# A two-helix minibinder for ribosomal protein uL11

Our starting design was a 63-residue minibinder, two helices joined by a loop, lying against the large ribosomal subunit protein uL11. Every structure and binding effect here came from computation, not measurement.

Target: MAAKKVVKQIKLQVEAGKANPAPPVGPALGQAGLNIMEFCKQFNERSKNQMGLKLPVVITVYSDRSFTFVTKSPPAALLVMKALGLQGGSATPHTVKVGTIKRAQLEEIAKTKMEDLNANDMDAAVKIIAGTCRSMGVNVE

Starting binder: PPPIEELSAEELMAILLAILFRMLRIYDRMMANEGGTVSDEDFDEYDRLHDEFERYEEAYMSR

Folding the sequences together gives this model.
């Protein structure tokens, strides 16, 4: 059996659920000879639960012109840090103040990150985010 | 560097936080690229940090 060989990788940022043939997706995939519409269809279906995020994606192009892709969704804790404005963790951003975040807000952010959470997985994600928030001086209710 | 299984919960959280801040800066830089392409350098570092975060997260949650 002949193994497929990787010809190249295409690295893009694509908004979840909104891939379409326009730039940057169409030109990048078109130059590689890929089926642009097939990528958009697959990407949008796999990312529909993450609407509102821009996702880093790597598309692997094979010698038979087939492709695979992987999205690298941000960790839920990273999204909490962005939502709270915690971008300069060592010191002192004027936008970082001691504040309060509710468990429901943490759960909503975790849902954006994780497609198939059960109750135990949700509690685990919230525990990590809450611990991170507390270490930065953010109160968690 | 000590093996991941020997780290305390406090040590794991400190590492997770350090990884998150680095990832956040790289993520913001990648998403600000108006052309929709991302540099190999930024993507590869983000991807490496993403994999490291998942390893330490799993260890932290098993404590």
């Amino acid at each position: 059996m002949a193994a497929k060989k990787v010809v190249k990788q295409i690295k893009l940022q694509v908004e979840a659920g909104k891939a379409n043939p326009a730039p940057p997706v169409g030109p990048a995939l078109g130059q590689a000879g890929l089926n642009i519409m097939e990528f958009c269809k697959q990407f949008n279906e796999r990312s529909k639960n993450q609407m509102g995020l821009k996702l880093p994606v790597v598309i692997t192009v094979y010698s038979d012109r087939s492709f695979t892709f992987v999205t690298k969704s941000p960790p839920a804790a990273l999204l909490v840090m962005k939502a709270l404005g915690l971008q300069g963790g060592s010191a002192t951003p004027h936008t970082v103040k001691v504040g309060t975040i509710k468990r429901a807000q943490l759960e909503e952010i975790a849902k954006t990150k994780m497609e198939d959470l059960n109750a135990n997985d949700m509690d685990a994600a919230v525990k990590i985010i809450a611990g991170t928030c507390r270490s930065m001086g953010v109160n968690v209710e | 560097p000590p093996p991941i299984e020997e780290l305390s919960a406090e040590e794991l959280m400190a590492i997770l936080l350090a990884i998150l801040f680095r990832m956040l800066r790289i993520y913001d830089r990648m998403m600000a690229n108006e052309g929709g392409t991302v540099s190999d350098e930024d993507f590869d570092e983000y991807d490496r940090l993403h994999d490291e975060f998942e390893r330490y997260e799993e260890a932290y949650m098993s404590r």

On the binder's first helix, L20, F21 and L24 covered a hydrophobic patch around target L78, M81 and M136, while D28 paired with target K82. The loop made backbone hydrogen bonds to the target strand carrying K11 and Q13. On the second helix, D40 and D47 formed salt bridges with target K11 and K72. Each round changed the baseline, the best binder so far.

1. L20->F, L24->A and M61->Q ranked far worse than the start. No reliable pose emerged, so new contacts were unknown. Both leucines had rested on target L78 and M81, and enlarging one while shrinking the other may have spoiled that fit.

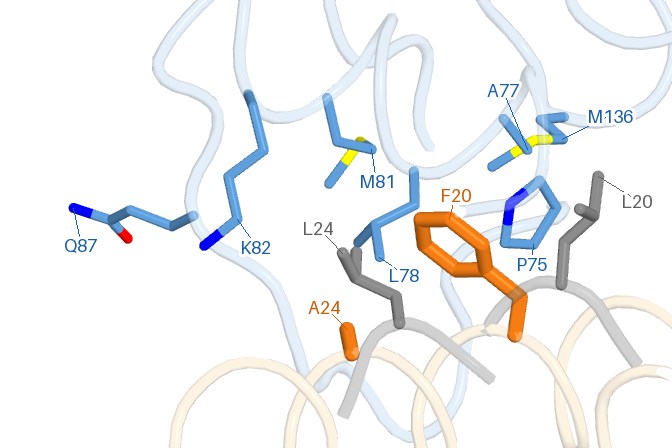
L20->F and L24->A near target L78 and M81, with old side chains gray, new ones orange and target residues blue. These views use one predicted model apiece and draw its polar contacts as dashes; the discussion ignores those that don't recur across predictions.

2. M30->L, D40->L and E57->K were predicted to be deleterious. Binder position 30 left target P56, and position 40 traded its salt bridge with target K11 for simple packing. A new bridge from K57 to target D121 apparently did not compensate.

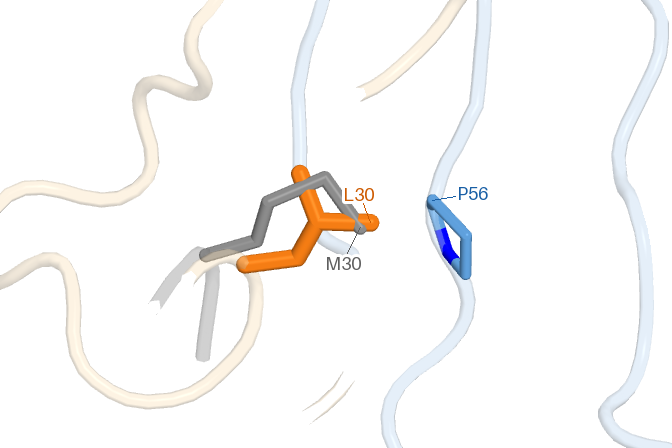
M30->L beside target P56.

3. The calculation disfavored M23->K with M61->E. The lysine still lay against target P75 and L78, bringing charge to a nonpolar surface. Near the binder's end, E61 lost the methionine's contacts with target A124, K127 and I128. Either could have been costly.

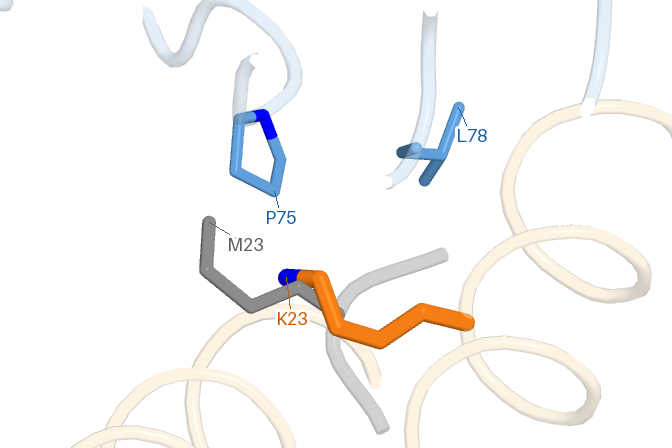
M23->K beside target P75 and L78.

4. L20->W, M23->Y and E57->G were far inferior by the score. The binder could not be placed with confidence. Two bulky rings may have crowded the surface around target P75 and L78, and glycine may have weakened the second helix.

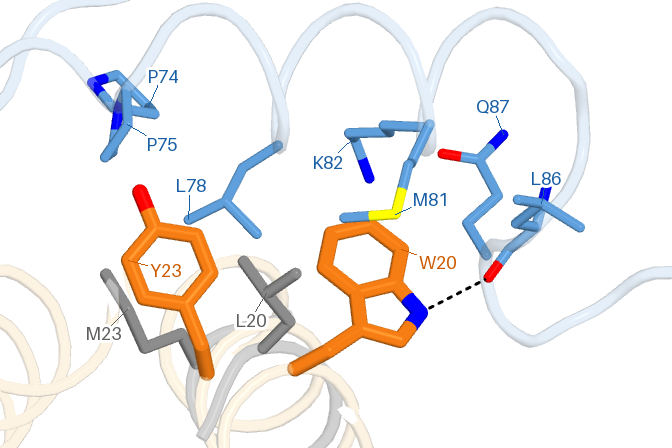
L20->W and M23->Y near target P75, L78 and M81.

5. M13->R and L16->I were predicted to be beneficial, and both entered the baseline. On the first helix, position 13 moved from target G131 and T132 to S135, M136 and G137, while I16 only grazed target S135. Arginine plausibly suited this end of a target helix, where backbone carbonyls are exposed, though neither change was tested alone.

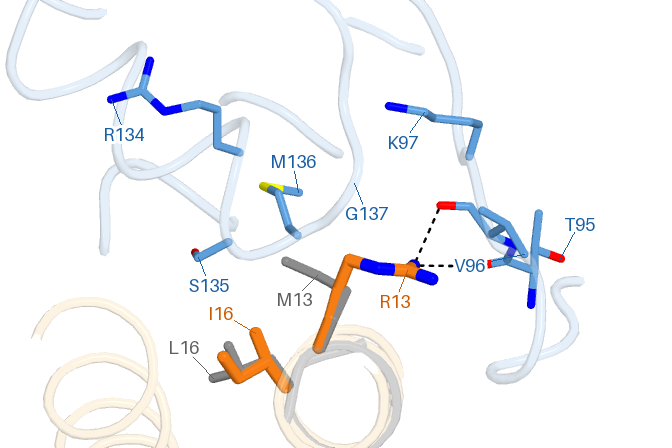
M13->R and L16->I near target S135, M136 and G137, with the old binder laid onto the new pose.

6. T37->I, D40->T and F43->M ranked better and were carried forward. T40 replaced the salt bridge to target K11 with a hydrogen bond and packing. M43 kept target K11, P56 and V58 but gave up V57 and K72, and I37 in the loop made only glancing contact. Flexible methionine may have fitted the strands more easily, but the contacts did not clearly explain the gain.

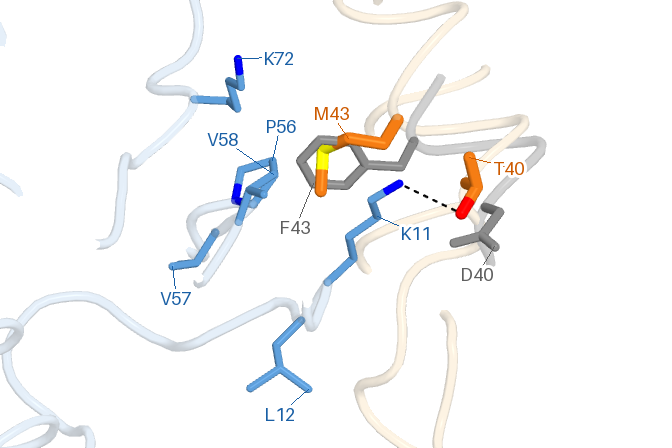
F43->M and D40->T near target K11, P56 and V58.

7. I16->L and L24->I were predicted to destabilize the complex greatly. I16 had by now settled against target S135 and M136, whereas leucine scarcely reached S135. Binder R13 also lost a hydrogen bond to the target R134 backbone. Position 24 lost target K82, L86 and G88, suggesting that isoleucine, branched nearer the backbone, filled this pocket poorly.

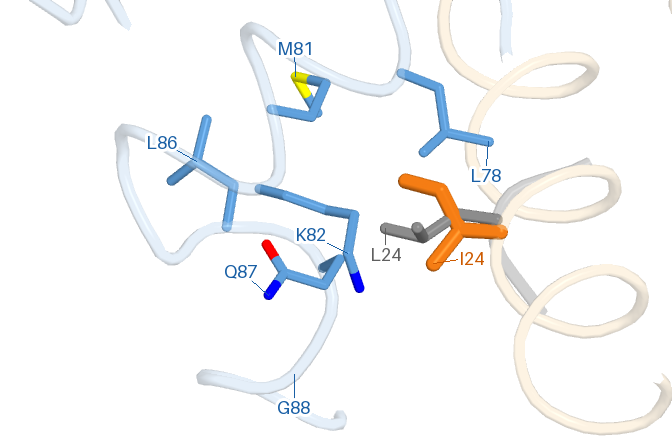
L24->I among target L78, M81, K82 and L86.

8. I16->L with H50->R was inferior by the score. Position 16 again loosened, and R13 again lost its hydrogen bond. On the second helix, position 50 moved from target P75 to K72, putting like charges together. The milder decline hinted that L24->I had added to the previous round's damage.

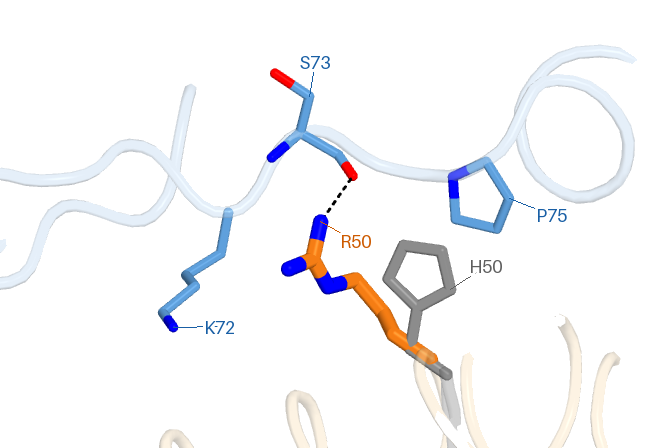
H50->R near target K72, S73 and P75.

9. I16->A and M61->F were disfavored by the calculation. Alanine lost target S135 and M136, and position 61 shifted from target G131 to S135. The R13 hydrogen bond vanished once more, so I16 may have helped to position that arginine.

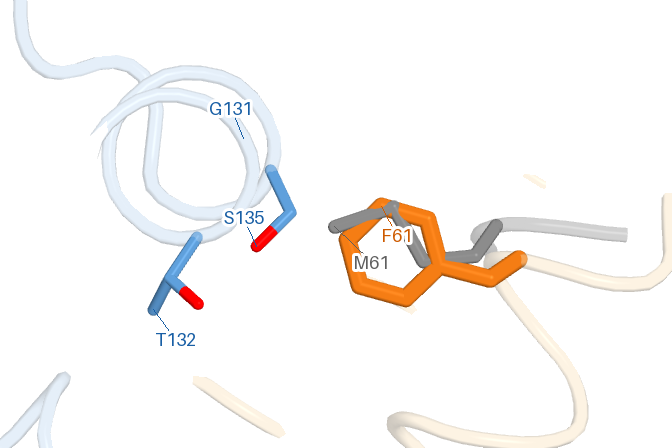
M61->F near target G131, T132 and S135.

10. P1->G and F21->W were predicted to stabilize the complex and joined the baseline. The larger ring kept target M81, L86 and V96 and reached P93, while binder D28 gained a hydrogen bond to the target G88 backbone. Position 1 had no lasting contact either way, making tryptophan the likelier, though unproven, contributor.

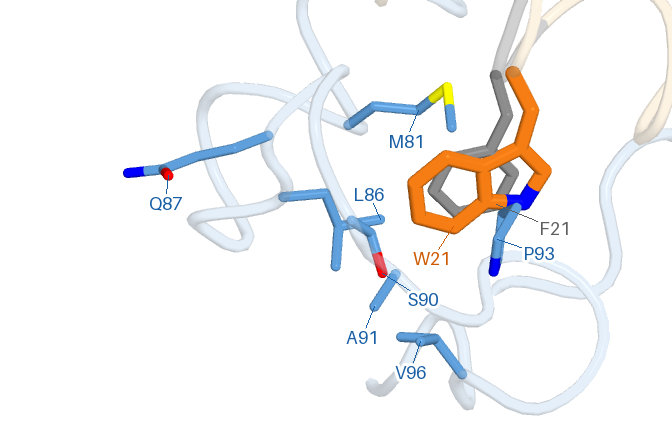
F21->W among target M81, L86, P93 and V96.

11. V38->I and D47->E were predicted to be neutral, so the baseline stood. I38 kept the loop's backbone bond to target K11 and added contact with P56, while E47 preserved the salt bridge to target K72. Both conservative changes seemed to do the same jobs as before.

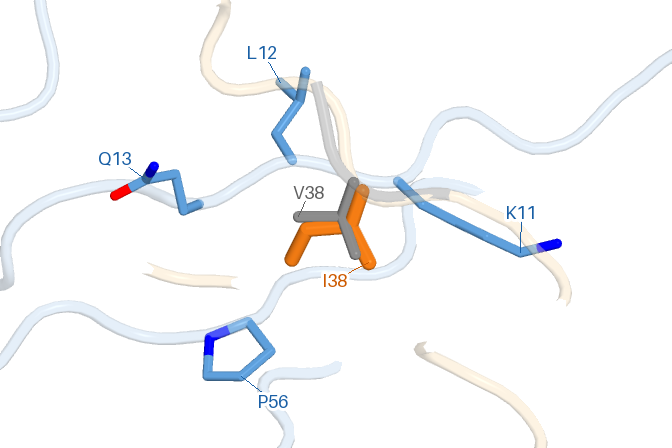
V38->I beside target K11, L12, Q13 and P56.

12. L17->G, D28->S and I37->M ranked worse. Glycine removed the packing against target M136, and serine lost both the salt bridge to target K82 and the hydrogen bond to G88. New contact between M37 and target L12 was apparently too little in return.

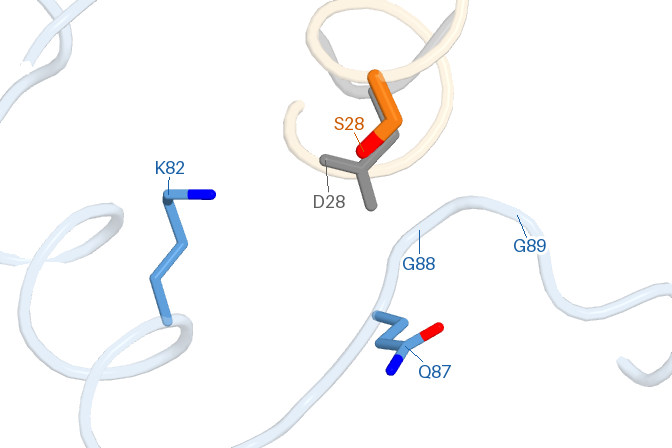
D28->S near target K82 and G88.

13. E54->D and Y60->F left the ranking essentially unchanged and were not kept. Neither acid at position 54 engaged the target steadily. F60 lay against target R134 and S135 as tyrosine had, suggesting that the hydroxyl mattered little.

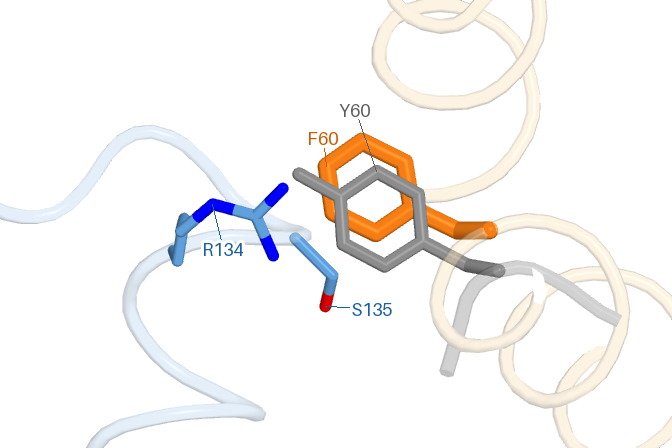
Y60->F beside target R134 and S135.

14. The calculation was indifferent to M23->L, T40->D and F53->H, and the baseline stayed. L23 and H53 both retained target P75, although H53 lost A77. D40 restored the salt bridge to target K11 without net benefit, so either polar partner appeared acceptable there.

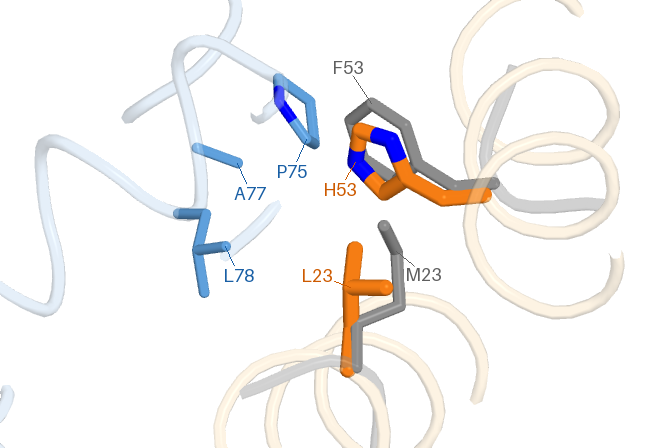
F53->H and M23->L near target P75, A77 and L78.

15. L17->M with D28->S was predicted to be deleterious. This time position 17 kept its contact with target M136, but serine again lost the bonds to target K82 and G88. That pointed toward the aspartate's importance, although position 17 had changed on both occasions.

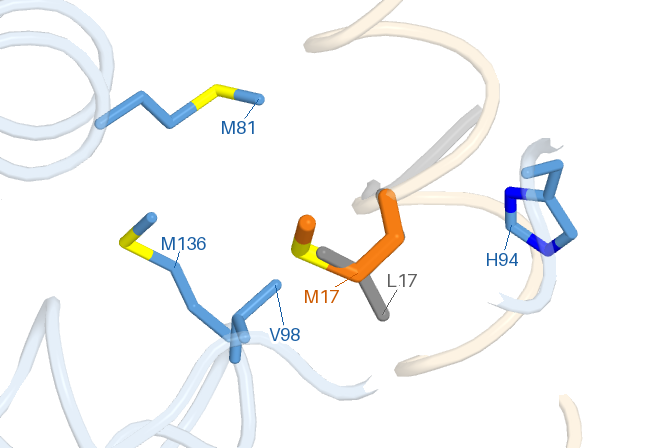
L17->M near target M81, V98 and M136.

16. T40->D, F53->H and Y60->F ranked about level with the baseline and were not adopted. D40 paired with target K11, F60 held target R134 and S135, and H53 only brushed target P75 and A77. These second-helix positions again seemed tolerant.

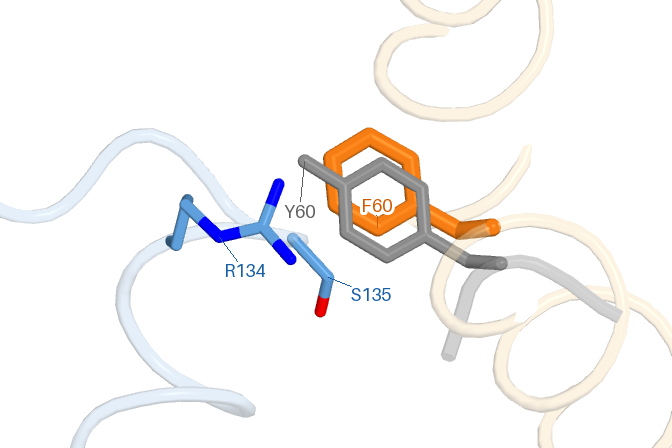
Y60->F with target R134 and S135.

The best design overall came from round 10 and ranked far better than the start. It carried P1->G, M13->R, L16->I, F21->W, T37->I, D40->T and F43->M.

Final binder: GPPIEELSAEELRAIILAILWRMLRIYDRMMANEGGIVSTEDMDEYDRLHDEFERYEEAYMSR

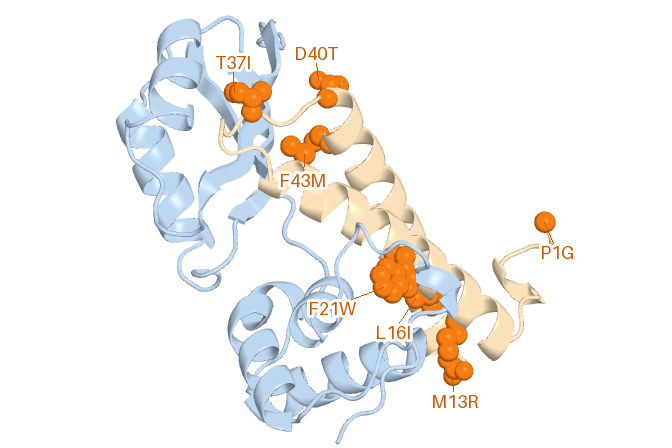
The final complex, with the target pale blue, the binder pale orange and side chains that differ from the start as orange spheres.

So what did this target want? The predictions favored a hydrophobic face on the binder's first helix, with L17, L20, W21 and L24 covering the surface around target M81, L86 and M136. At its edges they favored R13 and I16 near the end of a target helix, and D28 facing target K82 and G88. Binder Y27, M31 and the loop backbone held the target's strands, though those two side chains were never varied.

The second helix allowed more freedom in the calculations: threonine or aspartate at 40 for target K11, either acid at 47 for target K72, and alternative rings at 53 and 60, with methionine retained at 43. With the caution that changes always came in groups, the predictions argued against bulky rings at binder position 20, alanine or isoleucine at 24, charge at 23, glycine within the helices, and replacing I16 or D28.